Q: A tyrosine on one of the target's helices lies against the binder. What are the two proteins?

A: The target is an IPExxxVDY family protein from Flavobacteriaceae, possibly one domain of it, and the partner is a 66-residue minibinder. Every structure and effect on binding described here is a computed prediction, however believable it sounds.

Q: The target sequence is MAIQKSKNIVKLSLDEFSFEEFKLIAIQTHLEDYKVAFTLNKMLEMRFIKEPVEIEFTNETGTGSFSHFIFEDSRNDLIWSLVQNKSFIQNNTSQKNSLFTEIDHKFSSQINLIPELNKFDYLLKIDEIDDYYDIDSFISKLSNLKHISTVYLADTEQIKSINNLIF

The starting binder is SKKYSLLEVLFDFNLMTDEGYDIFEDFENDEDIFSDSDKMKELLIKKVGVSEEKAEEYIEELKNRR

Here is the predicted structure of the unmutated complex.
């Protein structure tokens, strides 16, 4: 399938693909996506804005949709992406209007955007990050937020599915 | 019965303002969740400052989802 995943080629030159030099933070929380964005914006003075088009990813189970928020941090020259890592496939193949509809509309339909991080609910991708940005300080602040259970700085070199984050 | 989140609306329609972050101290106790879309419309108008015409548009779109 020749789906153009990232049709908007990053505006950088081909010699400087930003995707190869991003940092990835994984977040475990019970919060819904808009509450995560609200918490980051209020408590860490960020300004995530929800993208109108969700990220889609298709595998053998189906197509998952993942909410996507972007913050262009002009003060630090960073681009932050907050993305769901779990999507429930709600297939309307309910081709059947059976009055006795089992609860089991195939609840086996959770899809992860990054399966290697399946314990985490959200991913925070940081593009254009340089060596001088104090990511450890940010992780410390993030970890101290109410309702945030776990924060993990992922080793992107160990993630085979890392190209799913090219959007 | 459907429930509606004011925070979700604010993000979906890009309505969040700096003053909007003062509306909720925290979302504990579901302060942003409403079962009555008319009450959420009232909050959009009075607390967020959205015009009545726009609030009706956003609420109608919300009702057509899910």
């Amino acid at each position: 399938m020749a789906i153009q995943k990232s049709k908007n080629i990053v505006k950088l030159s081909l010699d400087e693909f930003s995707f190869e030099e991003f940092k990835l933070i994984a977040i475990q929380t019970h919060l819904e996506d808009y509450k995560v964005a609200f918490t980051l914006n209020k408590m860490l003075e960020m300004r995530f804005i929800k993208e109108p088009v969700e990220i889609e990813f298709t595998n053998e189970t189906g197509t998952g949709s993942f909410s996507h928020f972007i913050f262009e941090d002009s003060r630090n020259d960073l681009i932050w992406s907050l993305v769901q890592n779990k999507s429930f496939i709600q297939n309307n193949t309910s081709q059947k209007n059976s009055l006795f509809t089992e609860i089991d509309h195939k609840f086996s339909s959770q899809i992860n955007l990054i399966p290697e991080l399946n314990k985490f609910d959200y991913l925070l991708k940081i593009d254009e990050i340089d060596d001088y940005y104090d990511i450890d300080s940010f992780i410390s602040k993030l970890s101290n937020l109410k309702h945030i259970s776990t924060v993990y700085l992922a080793d992107t070199e160990q993630i085979k599915s890392i190209n799913n984050l090219i959007f | 019965s459907k429930k509606y989140s004011l925070l979700e609306v604010l993000f979906d329609f890009n309505l969040m303002t700096d003053e909007g972050y003062d509306i909720f101290e925290d979302f504990e106790n579901d302060e942003d969740i409403f079962s009555d879309s008319d009450k959420m419309k009232e909050l959009l108008i009075k607390k967020v400052g959205v015009s009545e015409e726009k609030a009706e548009e956003y609420i109608e779109e919300l009702k057509n989802r899910r």

Where do they meet?

A: Binder S5, L7, E8 and F11 surround that tyrosine, target Y34. Binder L7, F11, M16, Y21, F24 and F27 touch target F38. Binder D12, D18 and E28 form salt bridges with target K50, R47 and K146, respectively.

Q: Each mutant is built on the incumbent, the best binder so far, and compared with it. What does S5→A+E8→L+D30→W do?

A: It ranks far worse, with no reliable placement on the target. Alanine cannot make S5's hydrogen bond to target Y34, and leucine replaces E8 against the same ring. D30 had no stable contact. The lost hydroxyl may matter, but the mutations are not separated.

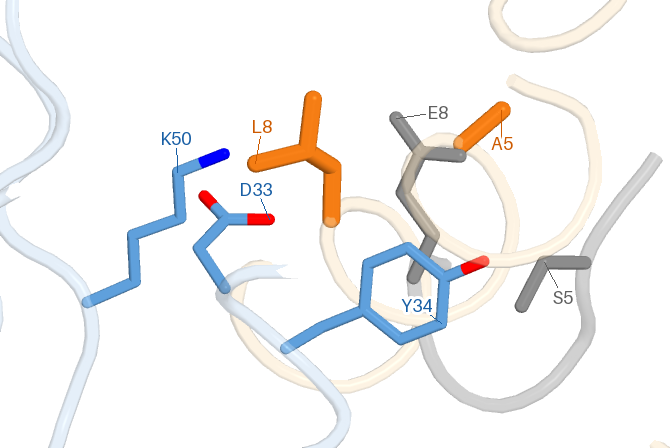
Binder E8→L and S5→A with target D33, Y34 and K50; old side chains are gray, new ones orange and target residues blue. Dashes in these pictures mark polar contacts in a single prediction; the text follows the consensus of the predictions, so the two can differ.

Q: And D22→G+E28→D?

A: It ranks about level, so the incumbent stays. The shorter acid keeps the salt bridge to target K146 but loses contact with H147, suggesting that the histidine contact is dispensable. Position 22 has no stable partner either way, and binder N14 settles against target I49.

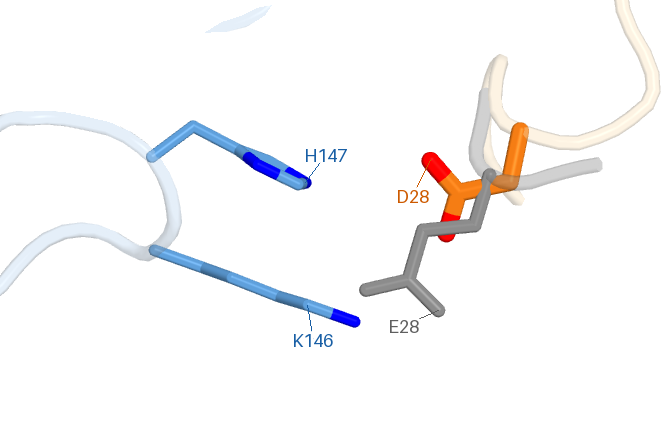
Binder E28→D with target K146 and H147.

Q: How about S5→A+N14→F?

A: This scores far below the incumbent and has no dependable pose. The hydroxyl that bonded to target Y34 is again missing, while a bulky ring replaces a loop asparagine that only grazed target I49. Either could be responsible.

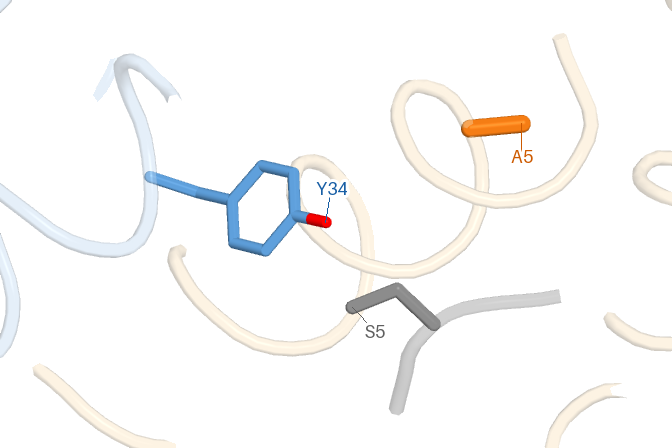
Binder S5→A with target Y34.

Q: What happens with F34→L+K39→E in the binder?

A: The modelled interface improves, and this becomes the incumbent, carrying both mutations forward. Neither position holds a steady contact before or after, and binder E28 loses its hydrogen bond to target H147, so the contacts don't explain the gain.

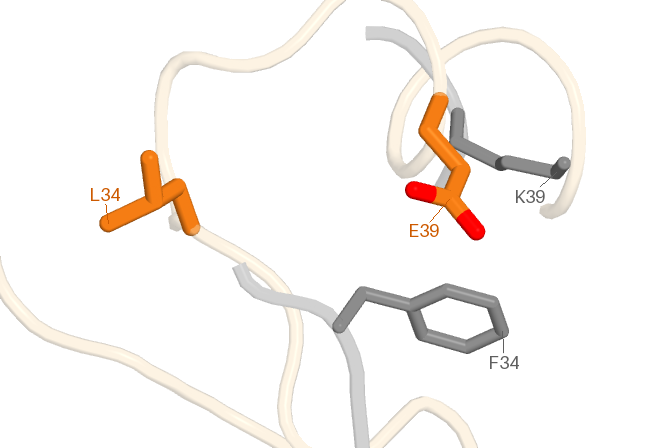
Binder F34→L and K39→E, with no target residue near enough to draw.

Q: L7→M+N14→L?

A: It underperforms badly in silico, and its position is uncertain. L7 lay against target Y34 and F38, where branched leucine may fit better than flexible methionine. The loop also loses polar N14, which clouds the blame.

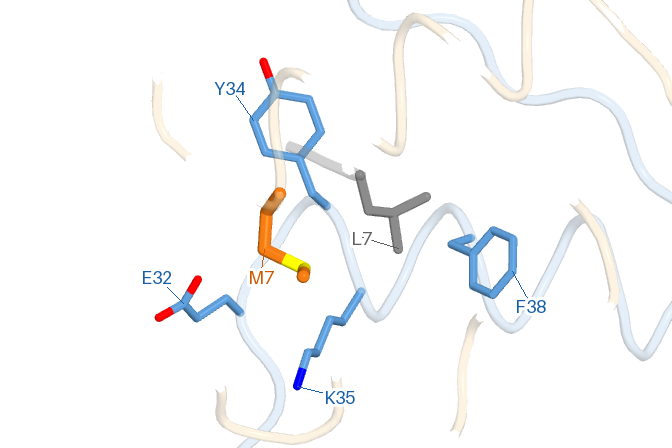
Binder L7→M with target E32, Y34, K35 and F38.

Q: What about E8→M+F11→I+N14→W?

A: It ranks far worse, with no trustworthy pose. In helix 1, F11 touched target Y34, A37, F38 and F69, a hydrophobic patch that isoleucine probably cannot cover as well. The changes at E8 and N14, beside target Y34 and I49, may contribute.

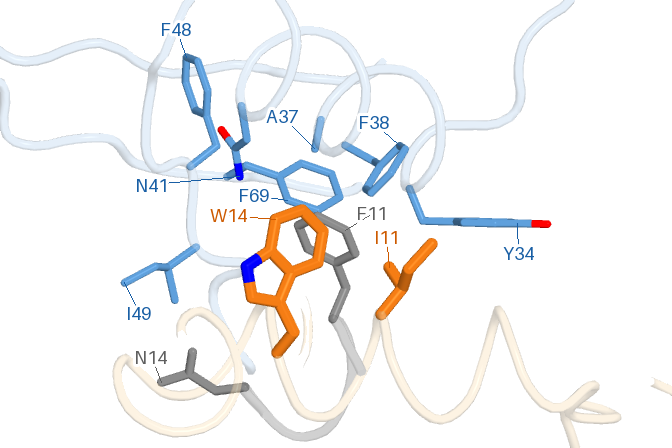
Binder F11→I and N14→W with target Y34, A37, F38, I49 and F69.

Q: How does L7→F+D18→E fare?

A: The modelled interface deteriorates sharply, leaving no convincing arrangement. Phenylalanine may crowd the target rings that L7 touched. Glutamate keeps the charge with which D18, in helix 2, paired with target R47, but its length could disturb that geometry.

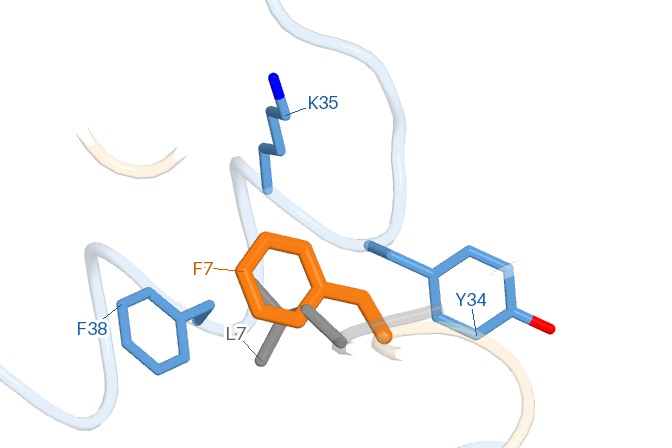
Binder L7→F with target Y34, K35 and F38.

Q: And L7→V+D12→P+E28→K?

A: It scores far below the incumbent, again without a reliable pose. Valine shortens the reach toward target Y34 and F38, proline removes the acid facing target K50, and lysine puts a like charge by target K146. All are plausible costs.

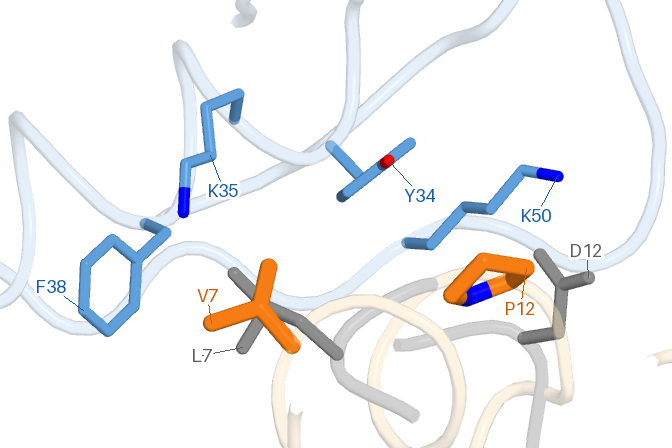
Binder L7→V and D12→P with target Y34, K35, F38 and K50.

Q: What does D12→P+S35→V+E61→I give?

A: It ranks worse. Proline trades the salt bridge with target K50 for contact with Y34, while binder positions 35 and 61 still have no stable partners. Binder S5 and F24 lose hydrogen bonds, F27 leaves target L31, and E8 comes near the like charge of target E32. New contacts from binder F11 to target N41 and binder E28 to target K146 apparently don't compensate. Proline may be distorting helix 1.

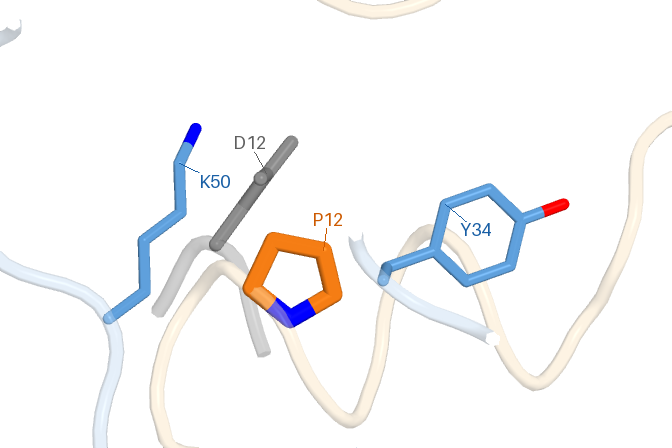
Binder D12→P with target Y34 and K50.

Q: F11→H+F27→W+E28→Q?

A: The mutant underperforms in silico and sits differently. Histidine keeps only target Y34 among F11's partners, perhaps being too polar for the patch. Tryptophan loses F27's contacts with target L31, K35, F38 and H147, and neutral glutamine loses the K146 salt bridge.

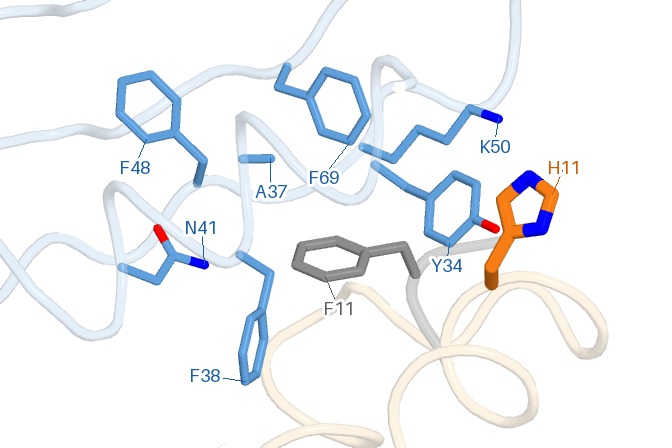
Binder F11→H with target Y34, A37, F38 and F69.

Q: How about F11→V+N14→I?

A: It ranks far worse, and no pose is credible. Valine presumably leaves much of F11's patch uncovered, although the isoleucine introduced near target I49 could share the blame.

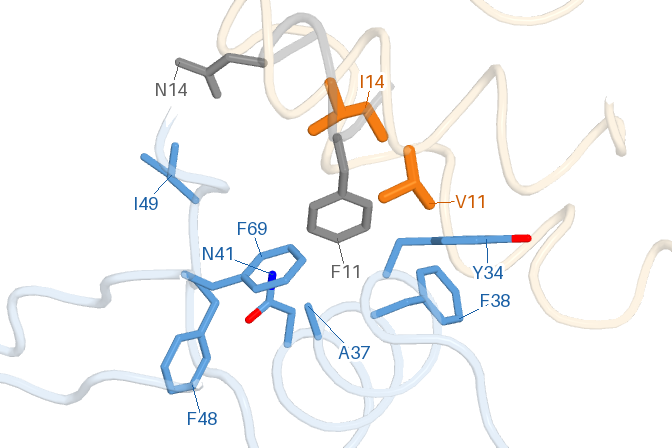
Binder F11→V and N14→I with target Y34, A37, F38, I49 and F69.

Q: What comes of E8→V+D12→Q+F24→Y?

A: The modelled interface deteriorates severely, and the binder cannot be placed with confidence. Valine is a poor helix former to put beside target Y34, glutamine lacks the charge for target K50, and tyrosine adds a hydroxyl to a ring that lay against target F38. Their separate effects are unknown.

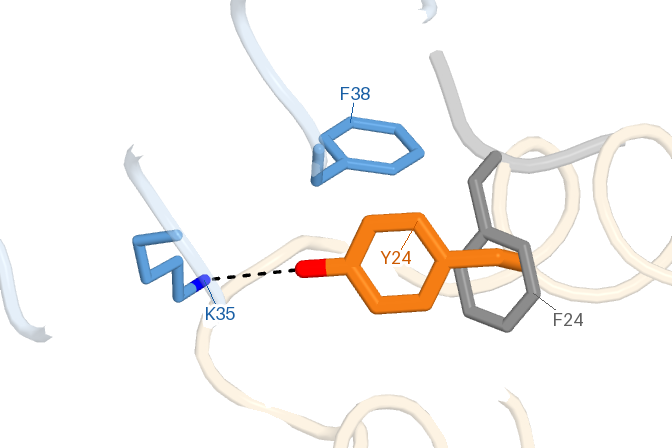
Binder F24→Y with target K35 and F38.

Q: And E8→L+F11→S+E28→K?

A: It scores far below the incumbent. The binder moves: L8 leaves target Y34 for K50 and P52, S11 touches target I49 and bonds to the K50 backbone, and K28 bonds to target Y34 instead of pairing with K146. These contacts seem a poor exchange for the aromatic packing.

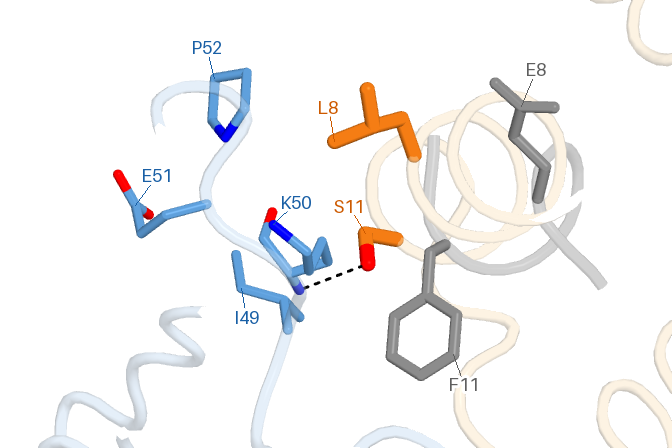
Binder F11→S and E8→L with target I49, K50, E51 and P52.

Q: What about E8→F+Y21→S?

A: It ranks worse. F8 still rests on target Y34. Y21, in helix 2, lay against target F38, N41, K42 and R47 and hydrogen-bonded to N41 and K42, whereas serine only brushes F38 and K42. That shrinkage is the likelier cause.

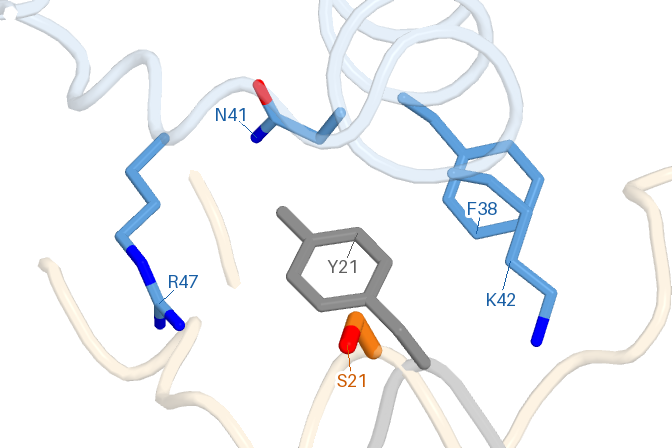
Binder Y21→S with target F38, N41, K42 and R47.

Q: F11→W+D18→R?

A: It underperforms heavily in silico, with no dependable placement. Tryptophan may be too large for F11's site, and arginine replaces an attraction to target R47 with a likely repulsion.

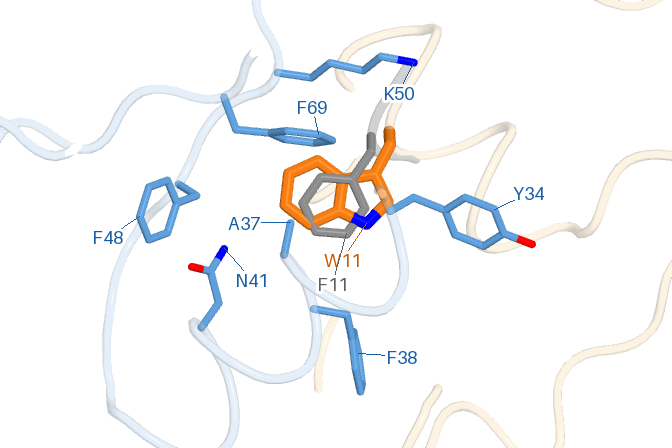
Binder F11→W with target Y34, A37, F38 and F69.

Q: How does F11→K+E28→H do?

A: It ranks far worse. In a changed pose, lysine touches only target Y34, and histidine loses the K146 salt bridge without finding a steady partner. A charged side chain probably suits F11's hydrophobic site poorly.

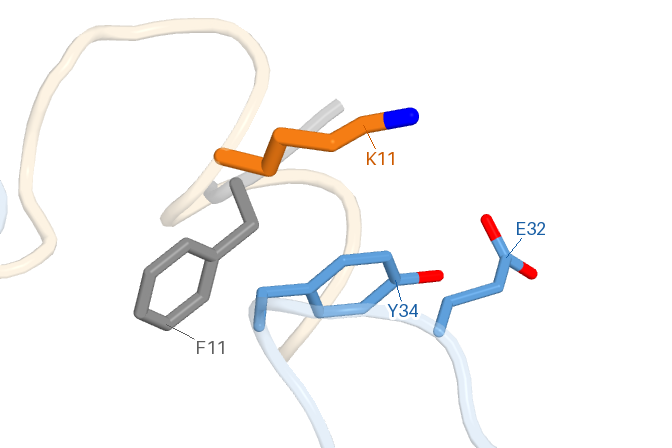
Binder F11→K with target E32 and Y34.

Q: And L6→F+G20→A+D22→K?

A: It outperforms the incumbent by a wide margin in silico and replaces it. None of the new side chains holds a steady target contact, and D22 only grazed target K42. Elsewhere, binder E25 and F27 gain backbone hydrogen bonds with target K42, and binder D30 gains one with target K35. Binder Y21 lets go of K42, and F27 of target L31. Alanine may steady helix 2 better than glycine, helping position the following loop, but no mutation can be credited alone.

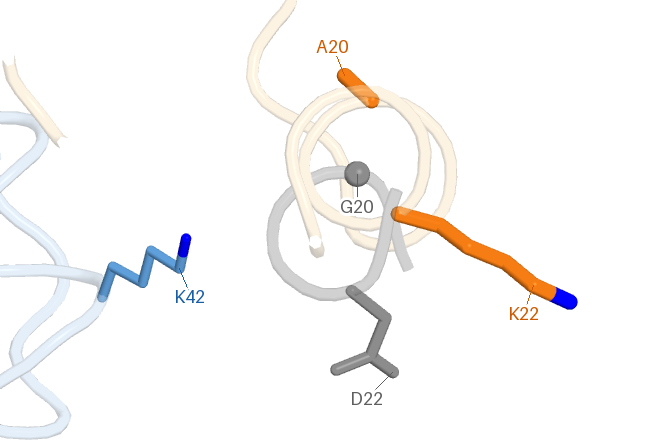
Binder D22→K and G20→A with target K42.

Q: Which design is best overall?

A: That one, which carries L6→F+G20→A+D22→K+F34→L+K39→E. It ranks far better than the start, with a confidently predicted interface. Its sequence is SKKYSFLEVLFDFNLMTDEAYKIFEDFENDEDILSDSDEMKELLIKKVGVSEEKAEEYIEELKNRR

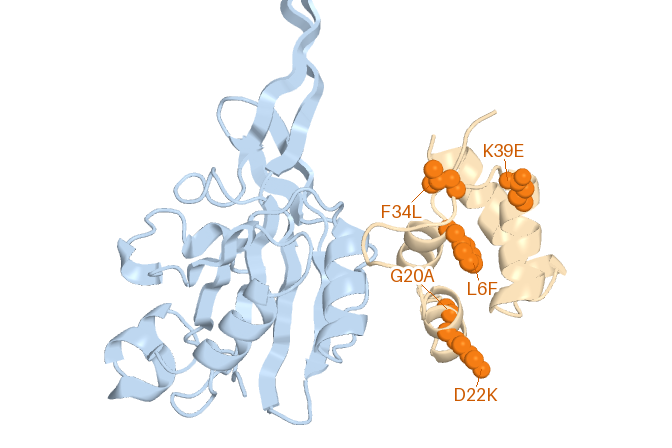
The final complex, with the target pale blue, the binder pale orange and side chains that differ from the start as orange spheres.

Q: What does this target want from a binder?

A: The predictions favor hydrophobic cover for target Y34 and F38: leucine at binder position 7, phenylalanine at 11, and support from M16 and F24. They also favor tyrosine at 21, reaching target F38, N41 and R47, a hydroxyl at 5 for Y34, and acids at 12 and 28 for K50 and K146. Aspartate appears to serve at 28 too. In the best model, the binder loop from E25 to D30 hydrogen-bonds with target K35, T39, K42, K146 and H147.

Mutants that replace binder S5, L7, E8, F11, D12 or Y21, make N14 hydrophobic or remove the acid at 28 all rank worse. Those mutations always come with others, so they are combinations to avoid rather than individually proven faults. The predicted gains come from keeping the contacting side chains and changing positions with little or no target contact.